Mutating a nanobody against GTP cyclohydrolase

The target is GTP cyclohydrolase from Lactobacillaceae, possibly a single domain of it: MFESNHARYASYGTVAALPGEMIDAVWQIIDDDLQGLFPLANLLTFKLHNNQGQTTFEYVQTDDDQEVTLRAGFDTQFGYTPELPATVLAYDDGDSQIILLPSETAEH

The starting nanobody, numbered sequentially rather than by an antibody scheme: QVQLQESGGGLVQAGGSLRLSCAASGNVSSINTQGWYRQAPGKEREFVAAILKSGKTIYADSVKGRFTISRDNAKNTVYLQMNSLKPEDTAVYYCASNKQQYWGQGTQVTVSS

Computed backbone of the complex, before any changes:
């Protein structure tokens, strides 16, 4: 899942809510930090946190019973604002890959 | 080629500590991400901890706060400091390099009650 040679998109809601550099940072975390350490599910969850005025992306992994098996925080230098979404998702349908908001999952 | 050799396993009582080492040899300049995995009898191998090329560390939730991964580049050695050990930590521990491209042969850790 999430091989970087597939087409990658961001949803309308994501583009409206996140600066492009933050969208790029999510892909970079997937490609450079997560890929190859353990199997990735087809839906990845990232929570955005205020870390002393800067944004931390927290990757959260769950098992089939919705129990958390891993949390990994990725600090950035991007400024945090309350208008940022609390959660963004990455979804791989096998052909293409999209970053989207939880409110947009019914459309996929 | 990279060869990895674990050491430091053994028998310890619950609440105790062990420090595992993973010495690398061969083409060590090609090493990037390094990590620890474990396999208990009858279970699948599971991720424990990794140290990325950047120095960022990642831990499975079950070990976070108890285990610490570190690296000594001068010695080409990665460590896993295991504190507050529990019987459920009993497993063969494997070090891996380059996101599971190279594996050691494993070292047994047994935590008794």
């Amino acid at each position: 899942m999430f091989e970087s040679n597939h087409a990658r998109y961001a949803s309308y809601g994501t583009v409206a809510a996140l600066p492009g550099e933050m969208i790029d940072a999510v892909w970079q975390i997937i490609d450079d930090d997560l890929q190859g350490l353990f199997p990735l599910a087809n839906l990845l969850t990232f929570k955005l946190h205020n870390n002393q005025g800067q944004t931390t992306f927290e990757y959260v992994q769950t098992d089939d019973d919705q129990e958390v098996t891993l949390r990994a925080g990725f600090d950035t230098q991007f400024g945090y604002t309350p208008e940022l979404p609390a959660t963004v998702l990455a979804y791989d349908d096998g052909d293409s890959q999209i970053i989207l908001l939880p409110s947009e999952t019914a459309e996929h | 080629q990279v060869q990895l050799q674990e050491s430091g396993g053994g028998l310890v009582q619950a609440g105790g500590s062990l420090r595992l080492s993973c010495a690398a040899s061969g083409n060590v300049s090609s090493i990037n991400t390094q990590g620890w995995y474990r396999q208990a009898p009858g279970k699948e191998r599971e991720f424990v901890a990794a140290i990325l090329k950047s120095g960022k560390t990642i831990y499975a939730d079950s070990v976070k706060g108890r285990f610490t991964i570190s690296r000594d580049n001068a010695k080409n050695t990665v460590y896993l400091q295991m504190n507050s050990l529990k019987p459920e930590d009993t497993a063969v521990y494997y070090c891996a390099s380059n996101k599971q491209q190279y594996w050691g042969q494993g070292t047994q850790v047994t935590v008794s009650s």

Every structure and outcome here is a computer prediction, not a laboratory measurement.

1. Q: Gln100 in the nanobody's CDR3 hydrogen-bonds to the backbone of target Gly36 and Leu37. Would dropping Q100I from the panel mean missing a better binder? A: No, predicted binding falls sharply. The mutant cannot be placed reliably, probably because isoleucine's side chain cannot form hydrogen bonds.

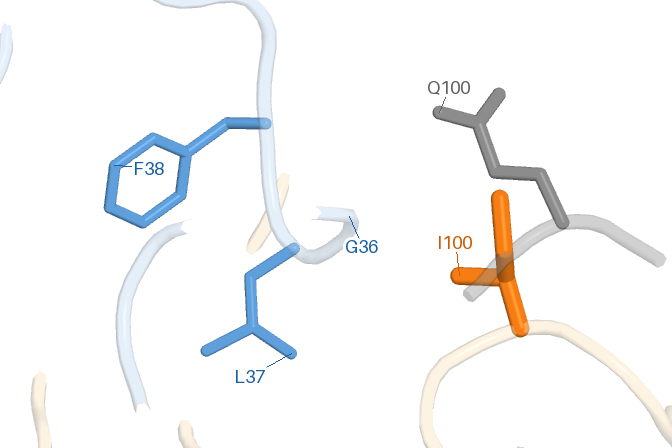
Q100I beside target Gly36, Leu37 and Phe38, with the old side chain gray, the new one orange and the target blue. The close-ups each come from a single predicted structure, whose polar contacts are dashed; only those that persist from model to model count as bonds in the text.

2. Q: Ala50 in CDR2 rests against target Leu37. Does the A50V mutant hold on as well? A: Yes, and it is predicted to do even better. Valine meets the same leucine, and its extra methyl groups likely make a snugger hydrophobic fit. This becomes the incumbent, the best design so far.

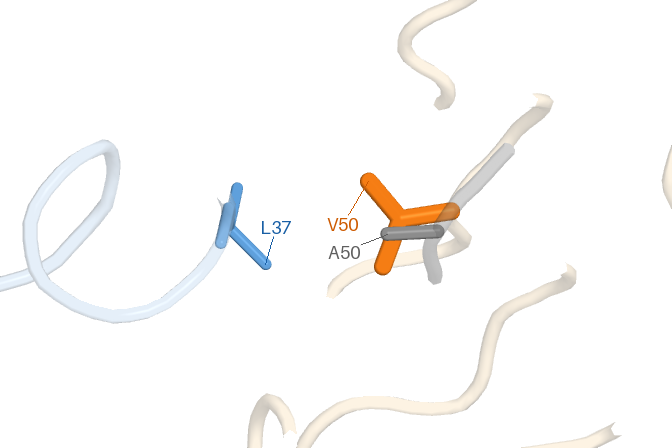
A50V beside target Leu37.

3. Q: The incumbent's Lys99, in CDR3, hydrogen-bonds to the backbone of target Asp32 and Gln35 and lies against Gly36 and Leu37. Is K99T harmful or helpful? A: Very harmful, the prediction suggests. No dependable binding position emerges; threonine is probably too short to replace lysine's hydrogen bonds.

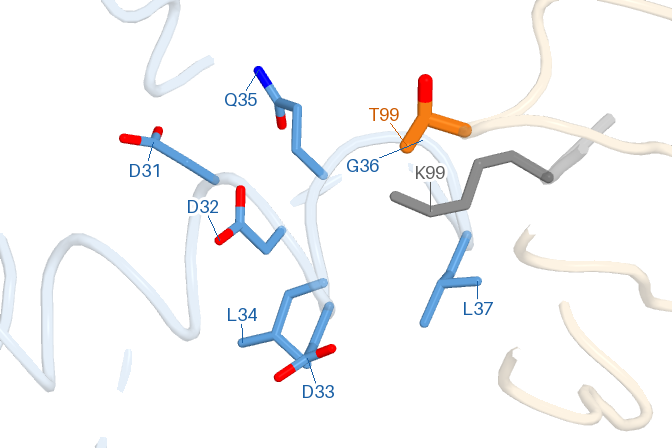
K99T beside target Asp32, Gln35, Gly36 and Leu37.

4. Q: Thr33 in CDR1 has no steady contact, Val50 touches target Leu37, and CDR2's Lys56 hydrogen-bonds to target Gly73's backbone and leans on Phe74. What should T33Y, V50A and K56N do together? A: Probably weaken binding greatly. Tyr33 gains backbone hydrogen bonds to target Asp32 and Asp33, but Ala50 loses Leu37 and Asn56 only grazes Phe74. Nanobody Lys64 and Lys99 also lose their holds on target Arg71 and Leu37, respectively. The losses seem to outweigh the gain.

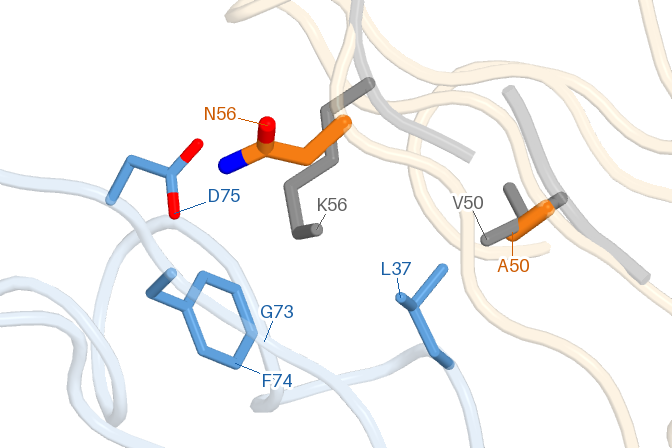
K56N and V50A beside target Leu37, Gly73 and Phe74.

5. Q: Ile58 in CDR2 sits against target Leu70 and Ala72. Would skipping I58A cost us a better binder? A: No, predicted binding drops steeply, and the docking becomes uncertain. Alanine likely leaves a gap over this hydrophobic stretch of strand.

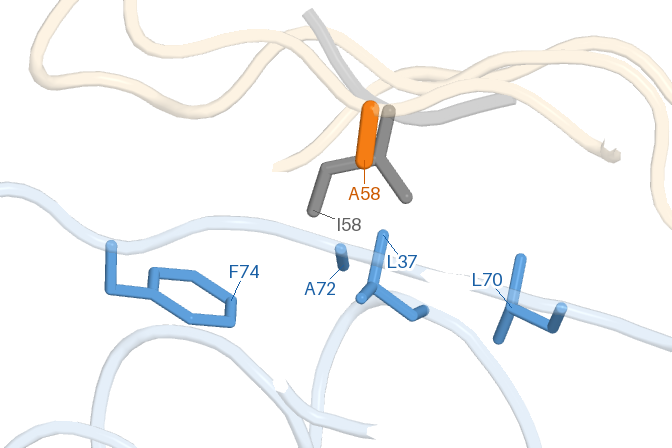
I58A beside target Leu37, Leu70, Ala72 and Phe74.

6. Q: Lys99 reaches the target's backbone at Asp32 and Gln35. Does K99N hold on as well as the incumbent? A: No, far less well by prediction, with no trustworthy arrangement. Asparagine can hydrogen-bond, but it lacks lysine's reach and charge, and presumably nothing in this mutant compensates.

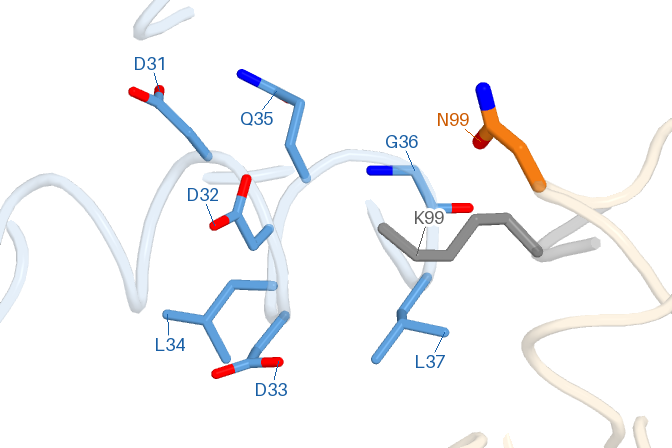
K99N laid onto the earlier design's pose, beside target Asp32, Gln35, Gly36 and Leu37.

7. Q: In CDR2, Leu52 touches target Asp33 and Tyr59 brushes target Leu70 and Arg71, while Lys99 bonds as before. Is combining L52K, Y59V and K99Q harmful or helpful? A: Very harmful, as modelled. The complex is too uncertain to read. Losing Lys99 is a plausible cause, though the other mutations may contribute.

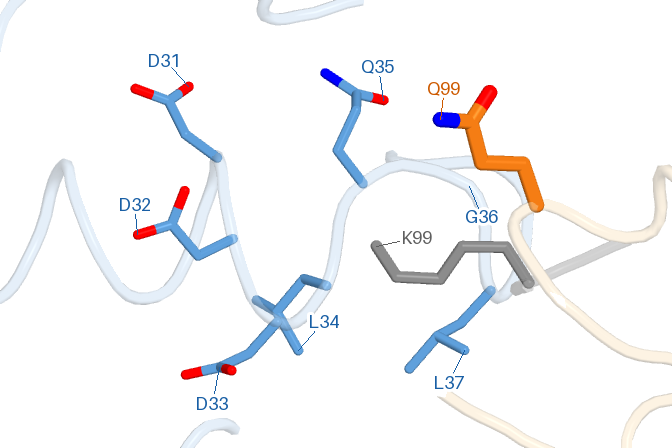
K99Q laid onto the earlier design's pose, beside target Asp32, Gln35, Gly36 and Leu37.

8. Q: Tyr59 only skims target Leu70 and Arg71. What would you expect from Y59I alone? A: Probably almost no change in binding. Isoleucine skims the same pair, suggesting that the aromatic ring adds little. The incumbent stays.

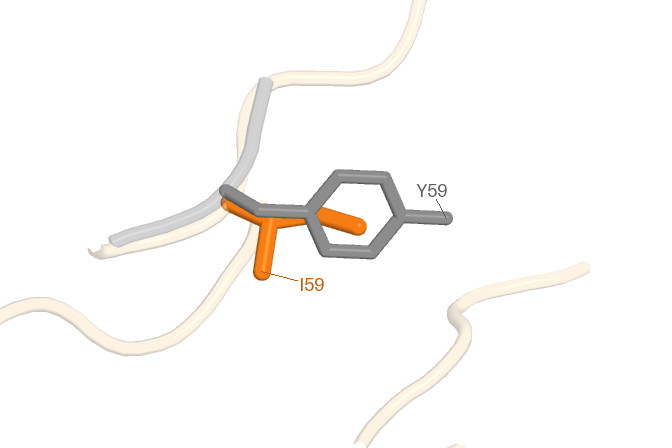
Y59I, with no target residue close enough to draw.

9. Q: Thr33 and CDR2's Thr57 lack steady contacts, while Lys99 bonds to target Asp32 and Gln35. Would dropping the T33K, T57L and K99N mutant mean missing a better binder? A: Yes, keep it; predicted binding improves. Lys33 now hydrogen-bonds to the backbone of those same residues and touches target Asp33. Asn99 retains only Gly36, and Leu57 makes no lasting contact. Nanobody Leu52 and Asp61 also gain target Leu37 and Leu70, respectively. Since K99N fares badly alone, Lys33 plausibly takes over the old lysine's job, though it is not tested separately. All three mutations carry forward.

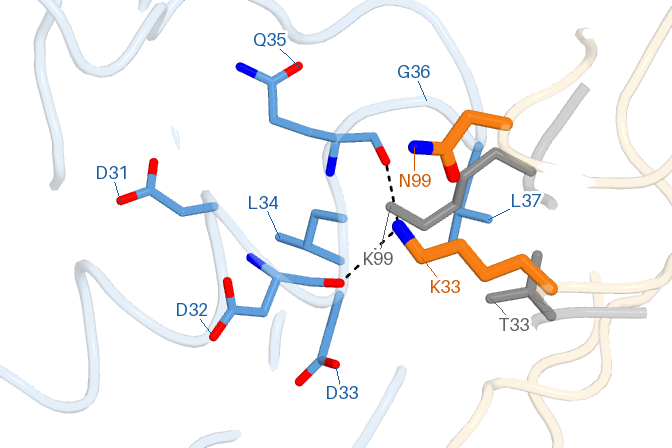
K99N and T33K beside target Asp32, Asp33, Gln35 and Gly36.

10. Q: Lys33 now bonds to target Asp32 and Gln35, Lys56 to Gly73, and Asn99 touches Gly36. Does a mutant with K33H, K56T and N99K hold on as well? A: No, its predicted grip is far weaker. His33 keeps the Asp32 bond and touches Leu37, and Lys99 bonds to the backbone of target Asp31 and Gln35. However, Thr56 merely brushes Gly73, and Leu52 loses Leu37. Restoring Lys99 apparently cannot offset the combined losses.

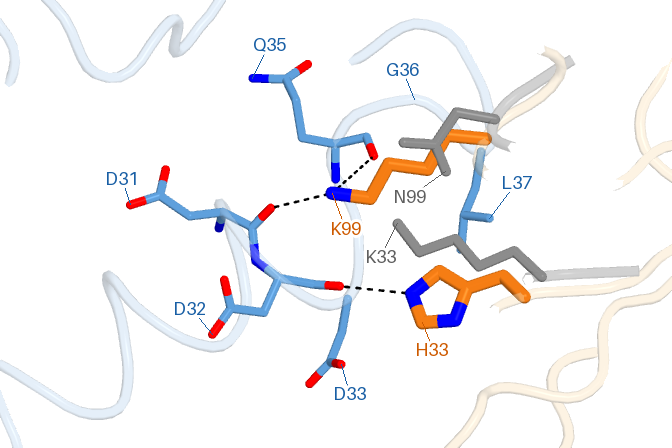
K33H and N99K beside target Asp31, Asp32, Gln35 and Leu37.

11. Q: Val28 and Ile31 in CDR1 and Gln101 in CDR3 have no steady target contacts. Are V28I, I31L and Q101R together harmful or helpful? A: Helpful, according to the prediction. The new residues make no steady contact either, so contacts do not explain the gain. This mutant becomes the incumbent.

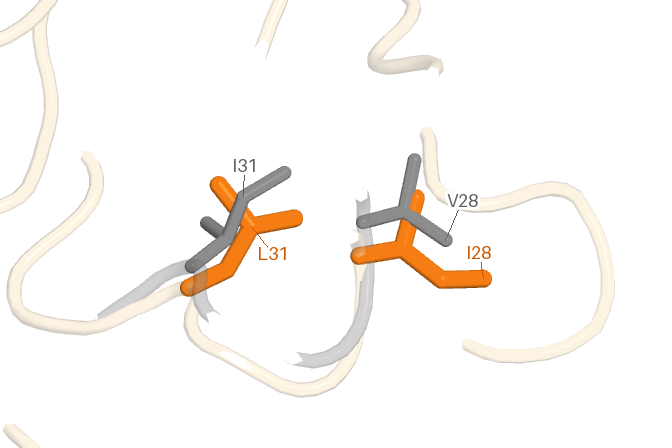
V28I and I31L, with no target residue close enough to draw.

12. Q: Val50 nestles against target Leu37. What should V50I do to binding? A: Probably weaken it greatly. Isoleucine still touches Leu37, so no lost contact accounts for this. Its extra carbon may crowd a space that valine already fills.

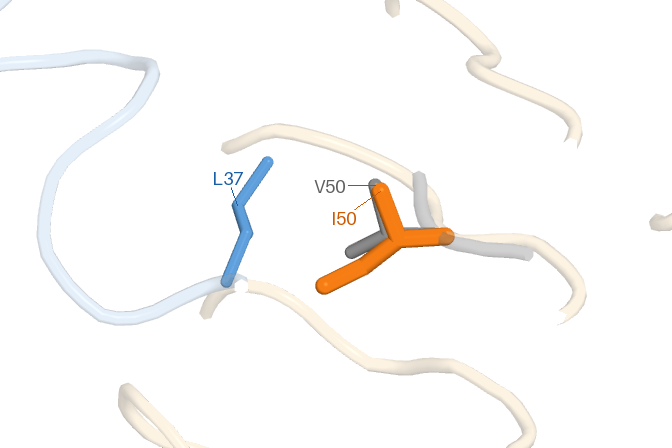
V50I beside target Leu37.

13. Q: The incumbent's Lys33 bonds to the backbone of target Asp32, Asp33 and Gln35, Tyr59 skims Leu70, and Asn99 touches Gly36. Would discarding K33A, Y59E and N99L together lose a better binder? A: No, predicted binding falls sharply, leaving no credible placement. Neither 33 nor 99 now offers a hydrogen-bonding side chain, a likely cause, although Glu59 may also be unwelcome near an acidic target.

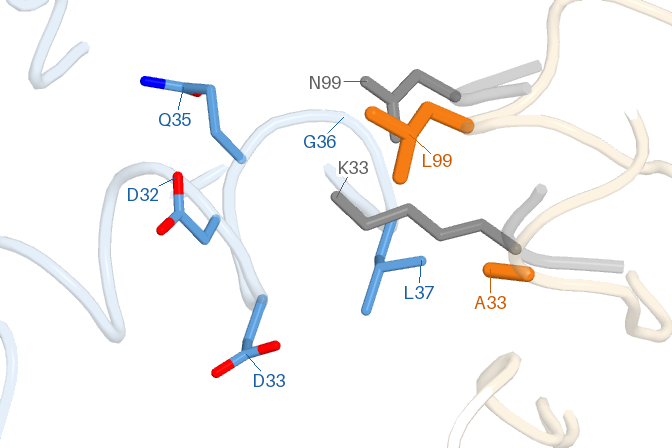
K33A and N99L beside target Asp32, Asp33, Gln35 and Gly36.

14. Q: Lys56 hydrogen-bonds to target Gly73's backbone and rests on Phe74. Does K56Y hold on as well? A: No, it is predicted to bind less well. Tyrosine keeps the bond and lies against both residues, so the contacts do not explain the decline. Lysine's charge or flexibility may matter.

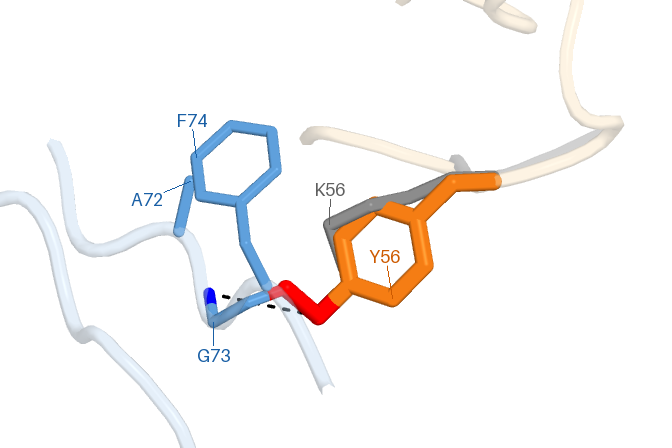
K56Y beside target Ala72, Gly73 and Phe74.

15. Q: Leu52 touches target Asp33 and Leu37, Lys56 holds Gly73 and Phe74, and Tyr59 skims Leu70. Are L52F, K56T and Y59F together harmful or helpful? A: Very harmful, as computed, and the docking is unreliable. Phenylalanine may crowd position 52 and threonine may fall short of Gly73, but their effects cannot be separated.

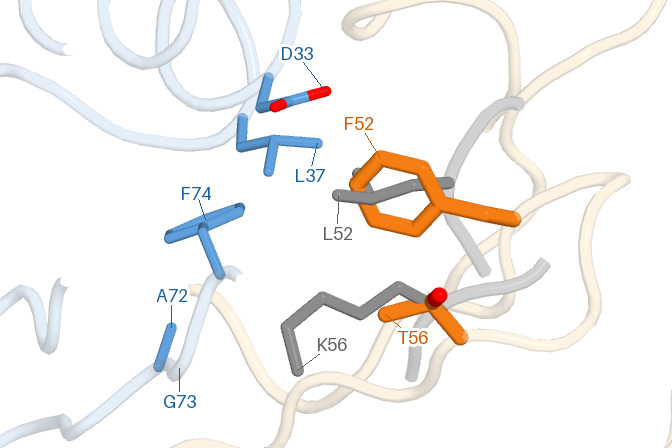
L52F and K56T beside target Asp33, Leu37, Gly73 and Phe74.

16. Q: Val50 and Leu52 both meet target Leu37, and Tyr59 grazes Leu70. What would you expect from V50I, L52T and Y59L? A: Probably much weaker binding. No convincing complex forms in the model. V50I is damaging alone and may suffice, while Thr52 could remove further hydrophobic contact.

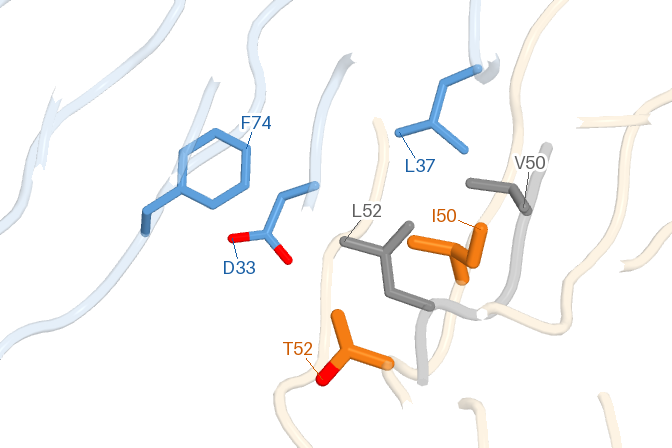
L52T and V50I beside target Asp33, Leu37 and Phe74.

The best design overall is mutant 11, carrying V28I, I31L, T33K, A50V, T57L, K99N and Q101R. Its interface is modelled with confidence, and its predicted binding is far better than the starting nanobody's.

Its sequence: QVQLQESGGGLVQAGGSLRLSCAASGNISSLNKQGWYRQAPGKEREFVAVILKSGKLIYADSVKGRFTISRDNAKNTVYLQMNSLKPEDTAVYYCASNNQRYWGQGTQVTVSS

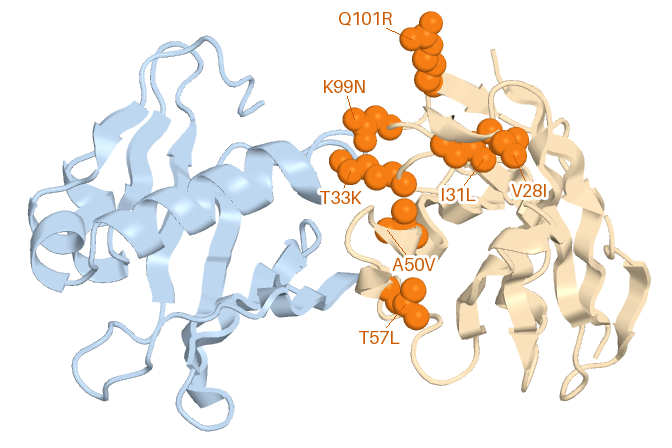
The final complex, with the target pale blue, the nanobody pale orange and the changed side chains as orange spheres.

What does this target want? Around its residues 32–37, the predictions favor side chains that hydrogen-bond to the backbone: the nanobody's Gln100, framework Tyr37, and a lysine reaching target Asp32 and Gln35. That lysine can sit at 99, but the best design has it at 33, with asparagine at 99. Target Leu37 favors closely fitted hydrophobic partners, with Val50 preferred to alanine or isoleucine and Leu52 alongside.

Along the target's strand at 69–74, the predictions favor hydrophobic bulk at nanobody position 58 and lysine at 56. The framework helps here too, although it goes unmutated: Phe47 covers target Phe38 and Leu70, while Asp61 and Lys64 bond to the backbone of target Thr69 and Arg71. Nanobody position 59 tolerates isoleucine.

The changes to avoid, by these predictions, are leaving both 33 and 99 without lysine, making 100 hydrophobic, shrinking 58, enlarging Val50 and replacing Lys56.